User: What is the starting design, and how does it sit?

Reply: It is a nanobody against ribosome-binding factor A from a Cloacimonadota bacterium. All structures and outcomes here are computed, not measured.

Target: MSSIRIMRLQKELGRLFNAVINNKIRDPRLQWISFSAIKLSSDMQYAKVYFTFMNEKETPESLTKLLTRSSGVFKKEIATAKMMRIIPELTFIYDSVEEEAGKLDKIFAKIEKEKKDY

Starting nanobody: QVQLQESGGGLVQAGGSLRVSCAASGRTISNFNVAWFRQAPGKEREFLAAMYRSGGTEYGDSVRGRFTISRDYAKNSVDLQLDGLRPEDTAVYYCAALVDVDTEPYYTKKLYWGQGTQVTVSS

In silico complex, binder last:
Amino acid sequence: MSSIRIMRLQKELGRLFNAVINNKIRDPRLQWISFSAIKLSSDMQYAKVYFTFMNEKETPESLTKLLTRSSGVFKKEIATAKMMRIIPELTFIYDSVEEEAGKLDKIFAKIEKEKKDY
Amino acid sequence: QVQLQESGGGLVQAGGSLRVSCAASGRTISNFNVAWFRQAPGKEREFLAAMYRSGGTEYGDSVRGRFTISRDYAKNSVDLQLDGLRPEDTAVYYCAALVDVDTEPYYTKKLYWGQGTQVTVSS
């Protein structure tokens, strides 16, 4: 029961946070961000907010700093929606799973090319 | 689910113009951030222009002042007007849209691509 409630809340926070990008933020640097997962601590006082992006002019570091500075907008929207009694502290984390998979593919392609040259 | 379809490509003389369109099926395209890209053989995909949900726009440096992105609400499309075309603009032109998706276990955004339309600029 509580596990199902937490999963539903995490999904609804994802909906809310992606809507914040859509409706409340005009900074073009943030317009290509997708929040892929939001994971709450067991006491719901902390949230890990995972994100991806496609803007080639930005880095994970620059976007993490910008999102962190924008935490207040996200917290305000949680409060306005009356989703949680305690508003969690937010930590924004770049979701590197796809990037790391791509690095491995490039390494394997390089090894294969070197083998063919011998 | 969203499907994007580009149209309006073709063969044009240098200095000429074309209008390429990105139409969405089943969904209102103005609800998405939409971007145009191009890719020539042997080259990396290049960003051209974006139309944000808010109506704001952004242009790549190589096409600023020559290309214009706009919405056509009647056609449910995001269009890119290509003016002052050069042989170097020859490429397949792609649109992409960042679309909110309701998935399990998370609500997220997913990037959808069209199939592309060929633009060929002759000397």
């Amino acid at each position: 029961m509580s596990s199902i409630r937490i999963m539903r809340l995490q999904k609804e926070l994802g909906r809310l946070f992606n809507a914040v990008i859509n409706n409340k933020i005009r900074d073009p640097r943030l317009q290509w961000i997708s929040f892929s997962a939001i994971k709450l601590s067991s006491d719901m006082q902390y949230a890990k907010v995972y994100f991806t992006f496609m803007n080639e002019k930005e880095t994970p570091e620059s976007l993490t700093k910008l999102l962190t500075r924008s935490s207040g907008v996200f917290k305000k929207e949680i409060a306005t929606a009356k989703m949680m009694r305690i508003i969690p502290e937010l930590t924004f984390i770049y979701d590197s799973v796809e990037e790391e998979a791509g690095k491995l593919d490039k390494i394997f392609a390089k090894i294969e090319k070197e083998k063919k040259d011998y | 689910q969203v499907q994007l379809q580009e149209s309006g490509g073709g063969l044009v003389q240098a200095g000429g113009s074309l209008r390429v369109s990105c139409a969405a099926s089943g969904r209102t395209i103005s609800n998405f951030n939409v971007a145009w890209f191009r890719q020539a053989p042997g080259k990396e995909r290049e960003f051209l222009a974006a139309m944000y949900r808010s109506g704001g726009t952004e242009y790549g440096d190589s096409v600023r002042g020559r290309f214009t992105i706009s919405r056509d609400y009647a056609k449910n499309s995001v269009d890119l007007q290509l003016d002052g075309l050069r042989p170097e603009d020859t490429a397949v032109y792609y649109c992409a849209a960042l679309v909110d998706v309701d998935t399990e276990p998370y609500y997220t955004k997913k990037l959808y691509w069209g199939q592309g339309t060929q633009v060929t600029v002759s000397s």

Numbering runs sequentially along each chain, not by an antibody scheme. The binder's CDR3 loop lies along a target helix, from Lys11 to Asn22, and the strand around Ser34. All three CDRs gather around target Trp32, while the framework meets target Met54.

User: Would changing binder lysine 109 to arginine hurt binding?

Reply: Yes, it's predicted to hurt badly. In CDR3, Lys109 lies against target Asn18 and Ser34 and hydrogen-bonds to Asn22. Arginine keeps the charge but gives no reliable pose, perhaps because its tip is broader.

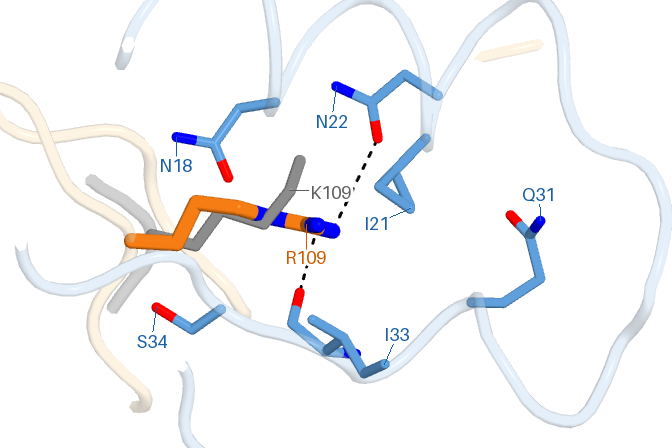
Lysine 109 to arginine near target Asn18, Asn22 and Ser34, with old side chain gray, new orange and target blue. In every panel, a dashed line is a polar contact in that particular model; only those that persist from model to model count as bonds in the text.

User: Does changing valine 34 to glycine and threonine 108 to leucine leave binding intact?

Reply: No, predicted binding is severely impaired. Binder Val34 only grazes target Trp32, but Thr108 hydrogen-bonds to target Ser34 and the Phe35 backbone, which leucine's side chain cannot do. Glycine may also loosen CDR1.

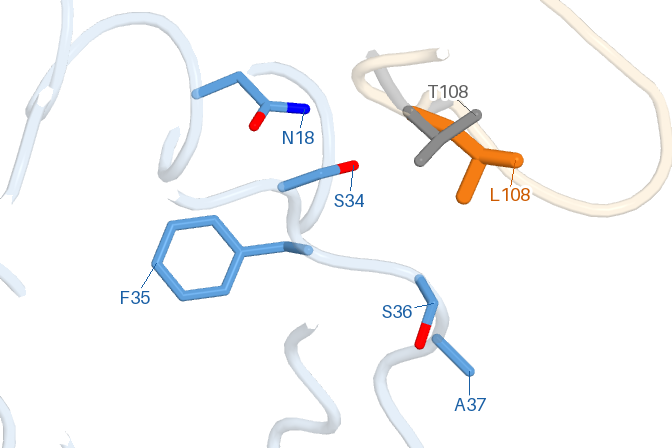
Threonine 108 to leucine near target Ser34 and Phe35.

User: Should tyrosine 52 to glycine with leucine 98 to asparagine bind worse than the reference, our best so far?

Reply: Yes, it should bind far worse. Both original residues rest on target Trp32, and binder Tyr52 also meets Gln31. The pose becomes uncertain, plausibly from losing hydrophobic cover.

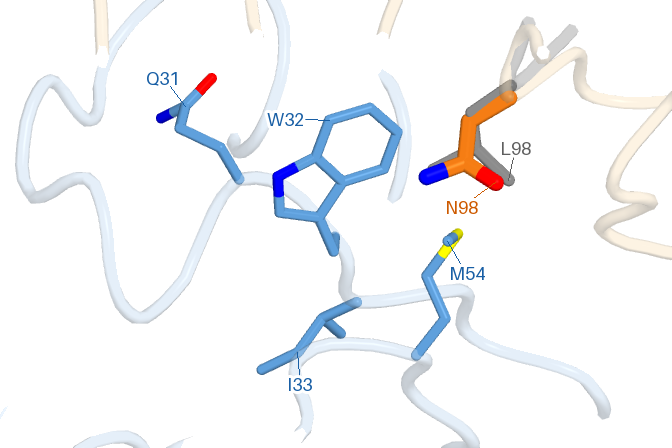
Leucine 98 to asparagine near target Gln31 and Trp32.

User: How do serine 54 to threonine and glutamate 58 to methionine affect affinity?

Reply: The predicted effect is strongly negative. In CDR2, Ser54 has no stable contact and Glu58 just brushes target Pro28 and Lys57. Such light contacts don't explain the loss of a dependable pose.

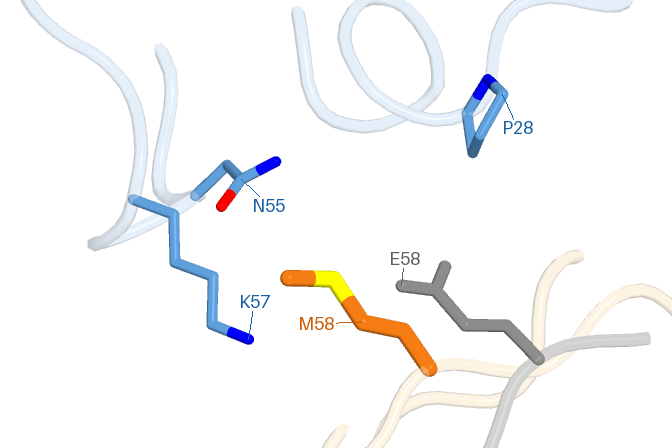
Glutamate 58 to methionine near target Pro28 and Lys57.

User: Would serine 54 to asparagine with tyrosine 107 to valine hurt?

Reply: Yes, it's predicted to hurt. Binder Tyr107 covers target Lys11, Gly14 and Arg15, and valine may be too short for that. With two changes and an uncertain pose, the cause stays open.

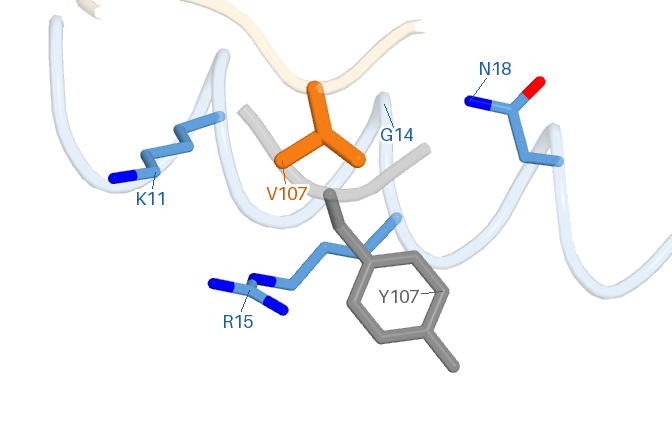
Tyrosine 107 to valine near target Lys11, Gly14 and Arg15.

User: Does binding survive aspartate 102 to glutamate?

Reply: No, it is expected to weaken sharply. Binder Asp102 forms salt bridges with target Lys11 and Arg15. Glutamate gives no trustworthy pose despite the same charge, suggesting that length matters.

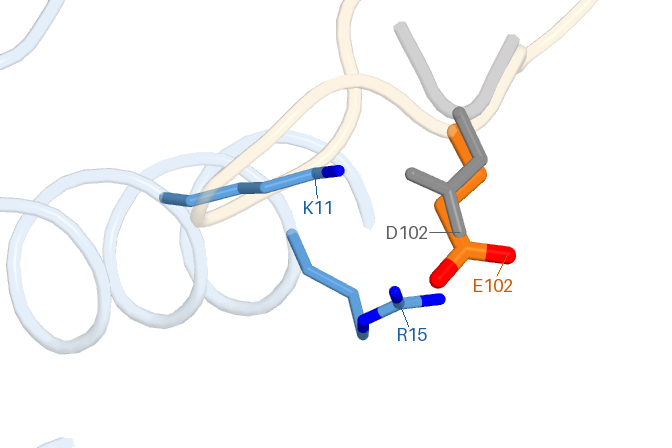
Aspartate 102 to glutamate near target Lys11 and Arg15.

User: Should alanine 35 to tryptophan with leucine 111 to phenylalanine bind worse?

Reply: No, it should bind better, and it becomes the reference. The larger rings keep the same partners: binder Trp35 meets target Trp32, and Phe111 meets target Met54. Trp32 trades its packing against binder Asn33, Tyr52 and Leu98 for framework Phe37 and Phe47, suggesting a snugger aromatic pocket.

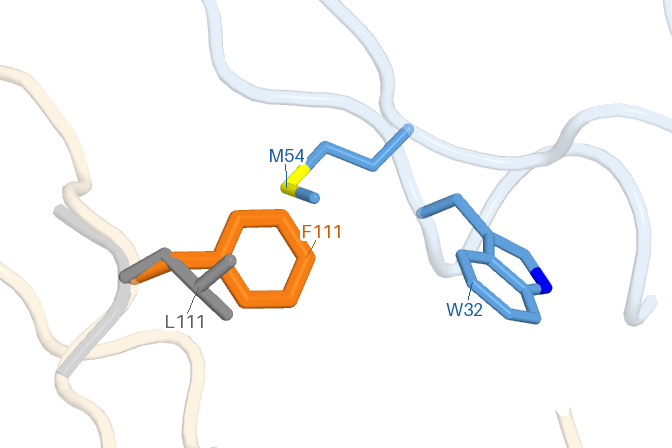
Leucine 111 to phenylalanine near target Trp32 and Met54.

User: What does tyrosine 107 to leucine do to affinity?

Reply: The predicted effect is strongly negative, with no settled pose. The binder's ring lies over target Gly14 and Arg15. Glycine leaves a flat patch on a helix, which a branched side chain may cover poorly.

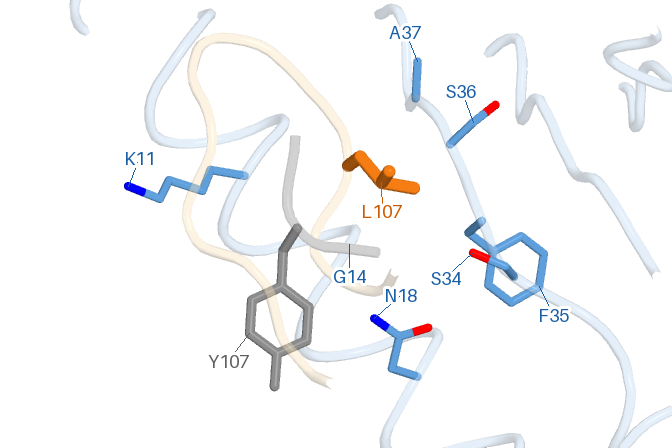
Tyrosine 107 to leucine near target Gly14 and Asn18.

User: Would serine 54 to tyrosine with tyrosine 107 to phenylalanine hurt?

Reply: No, it should help, and this becomes the reference. Where binder Ser54 only touches target Arg26, tyrosine also bonds to its backbone and reaches Gln31. Phe107 stays aromatic, here meeting target Ser36 instead of Gly14 and Arg15. Binder Leu98 regains target Trp32, and Asp100 bonds to target Asn22. The two changes share the credit.

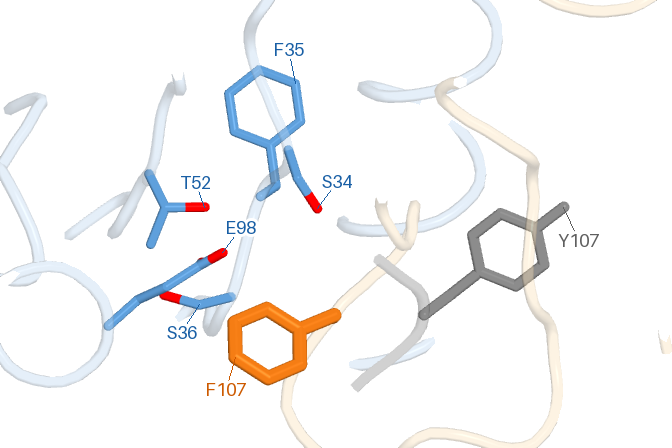
Tyrosine 107 to phenylalanine near target Ser34, Phe35 and Ser36.

User: Does tyrosine 54 to histidine with lysine 109 to tryptophan preserve binding?

Reply: No, predicted binding falls steeply and the pose is unreliable. Binder Tyr54's bond to target Arg26 is at stake, and tryptophan probably fits poorly where Lys109 bonds to target Asn18 and Asn22.

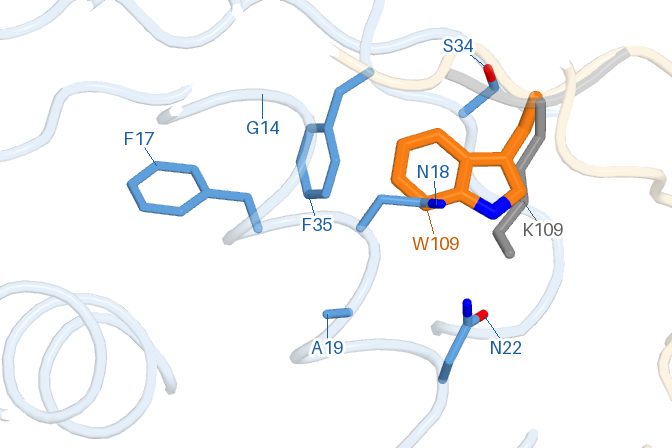
Lysine 109 to tryptophan near target Asn18, Asn22 and Ser34.

User: Should leucine 98 to proline bind worse than the reference?

Reply: Yes, far worse by prediction, with no clear pose. Binder Leu98 rests on target Trp32. Proline has less reach and may distort the base of CDR3.

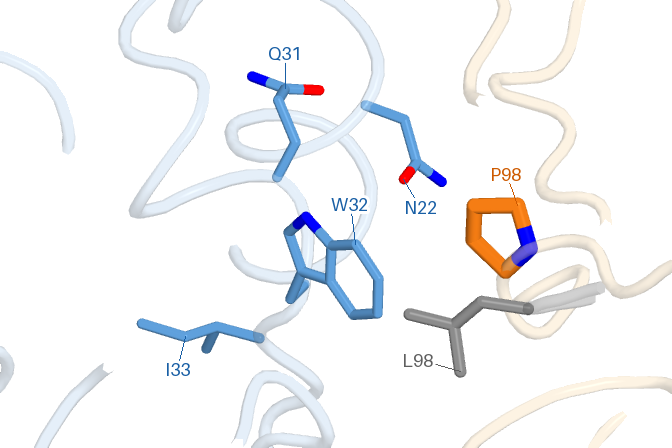
Leucine 98 to proline near target Trp32.

User: What is the effect of leucine 98 to isoleucine with aspartate 100 to leucine?

Reply: Strongly negative, as modelled. Isoleucine branches differently beside target Trp32, and leucine cannot reproduce binder Asp100's hydrogen bonds to target Asn18 and Asn22. Either could unsettle the pose.

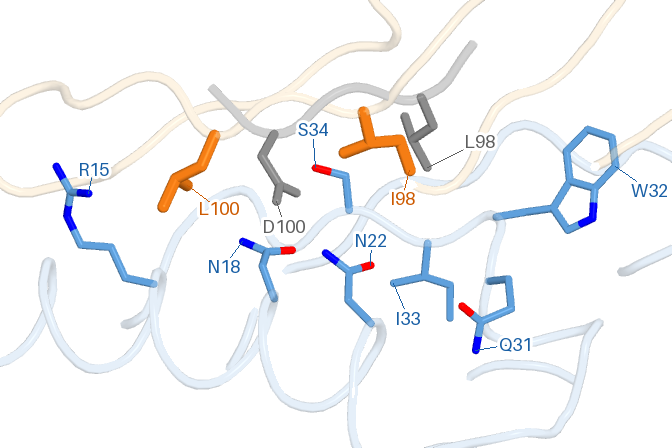
Leucine 98 to isoleucine and aspartate 100 to leucine near target Asn18, Asn22 and Trp32.

User: Would tyrosine 54 to histidine alone hurt?

Reply: Yes, it's predicted to hurt. Histidine still touches target Arg26 but loses the backbone bond and the Gln31 contact, so tyrosine's reach seems useful.

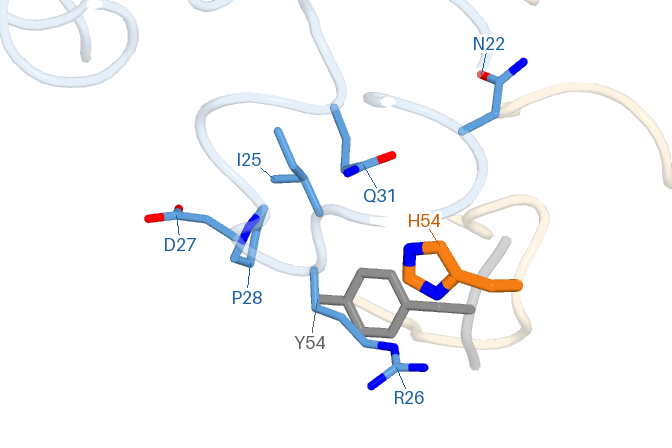
Tyrosine 54 to histidine near target Arg26 and Gln31.

User: Does tryptophan 35 back to alanine, with lysine 109 to arginine, leave binding intact?

Reply: No, predicted binding drops greatly. Alanine loses target Gln31, and target Trp32 shifts from binder Phe37 toward Asn33, Tyr52 and Phe111. Arginine trades a bond to target Asn18 for one to the Ile33 backbone. Both may contribute, since arginine also fares badly alone.

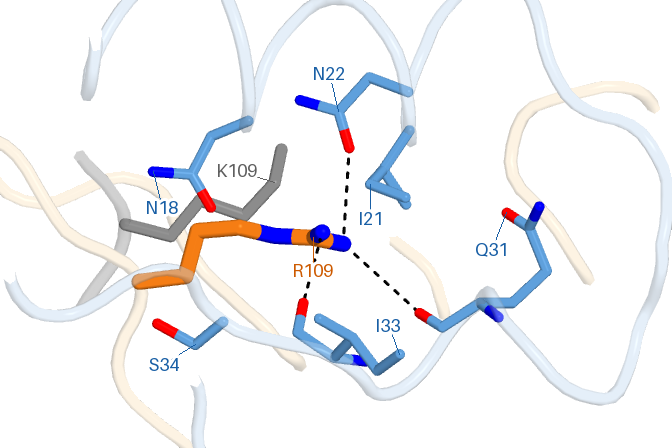
Lysine 109 to arginine near target Asn18, Asn22 and Ile33.

User: Should tyrosine 52 to glutamate bind worse?

Reply: Yes, it should bind much worse. Binder Tyr52 lies against target Pro28 and Gln31 and hydrogen-bonds to Trp32. Glutamate yields no convincing pose, probably because a small charged group cannot replace the ring.

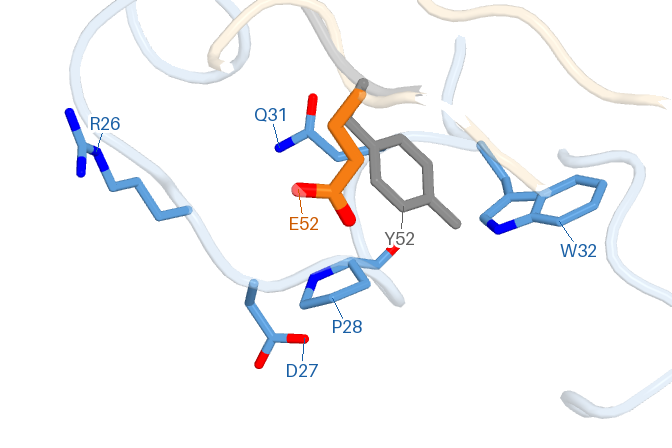
Tyrosine 52 to glutamate near target Pro28, Gln31 and Trp32.

User: How does phenylalanine 111 to tyrosine affect affinity?

Reply: The predicted effect is positive, making this the reference. The ring stays on target Met54, and the added hydroxyl bonds to the backbone of target Trp32, which likely explains the gain.

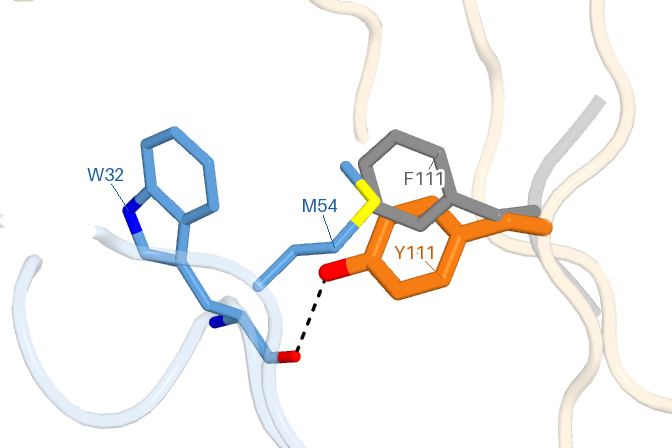
Phenylalanine 111 to tyrosine near target Trp32 and Met54.

User: Would aspartate 102 to glutamate with lysine 109 to histidine hurt?

Reply: Yes, it's predicted to hurt greatly. The salt bridges to target Lys11 and Arg15 fade to glancing contact, and histidine bonds to target Asn18 instead of Asn22. Binder Leu98, Asp100 and Thr103 also lose contacts, suggesting that CDR3 loosens.

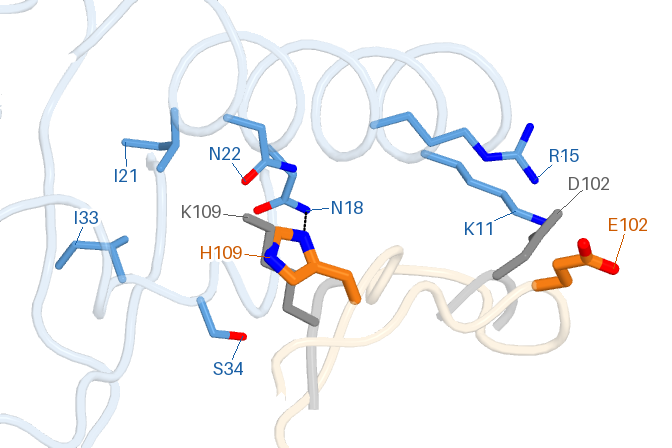
Aspartate 102 to glutamate and lysine 109 to histidine near target Lys11, Arg15, Asn18 and Asn22.

User: Does binding survive tyrosine 52 to tryptophan with glutamate 58 to proline?

Reply: No, it is expected to weaken severely, and the pose is uncertain. Tryptophan lacks binder Tyr52's hydroxyl and may crowd target Trp32. Glu58 hardly meets the target, but proline could distort CDR2's strand.

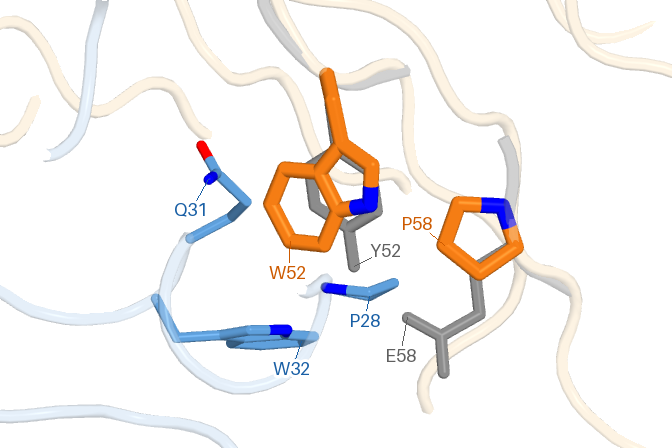
Tyrosine 52 to tryptophan and glutamate 58 to proline near target Pro28, Gln31 and Trp32.

User: Which design comes out best?

Reply: The one carrying Trp35, Tyr54, Phe107 and Tyr111. It is predicted to bind far better than the start, with a confidently modelled interface in which Phe107 lies over target Gly14 and Arg15.

Final nanobody: QVQLQESGGGLVQAGGSLRVSCAASGRTISNFNVWWFRQAPGKEREFLAAMYRYGGTEYGDSVRGRFTISRDYAKNSVDLQLDGLRPEDTAVYYCAALVDVDTEPYFTKKYYWGQGTQVTVSS

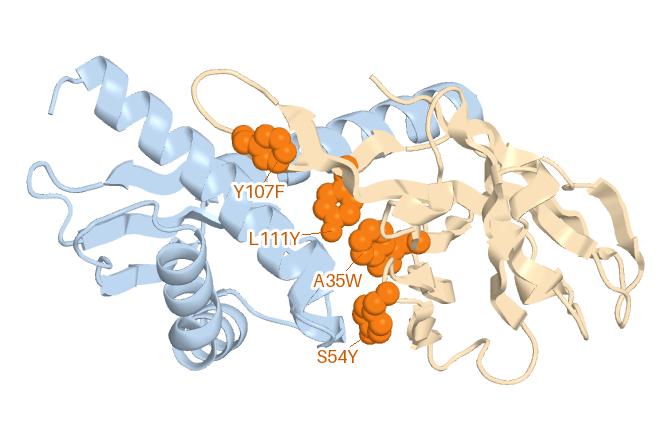
The final complex, target pale blue and binder pale orange, with side chains that differ from the start as orange spheres.

User: So what does this target want from a binder?

Reply: The predictions favor an aromatic enclosure for target Trp32 and Met54, built from binder Trp35, Phe37, Phe47, Tyr52 and Tyr111, with Leu98 alongside. Tyrosines at binder 54 and 111 can also bond to the target's backbone, and position 107 does best with a flat ring.

Along the target's helix and strand, they favor precisely sized polar residues: binder Asp102 for Lys11 and Arg15, Asp100 and Lys109 for Asn22, and Thr108 for Ser34 and Phe35. They argue against shrinking the rings, putting proline at 98, or lengthening 102 or 109, even when the charge is kept.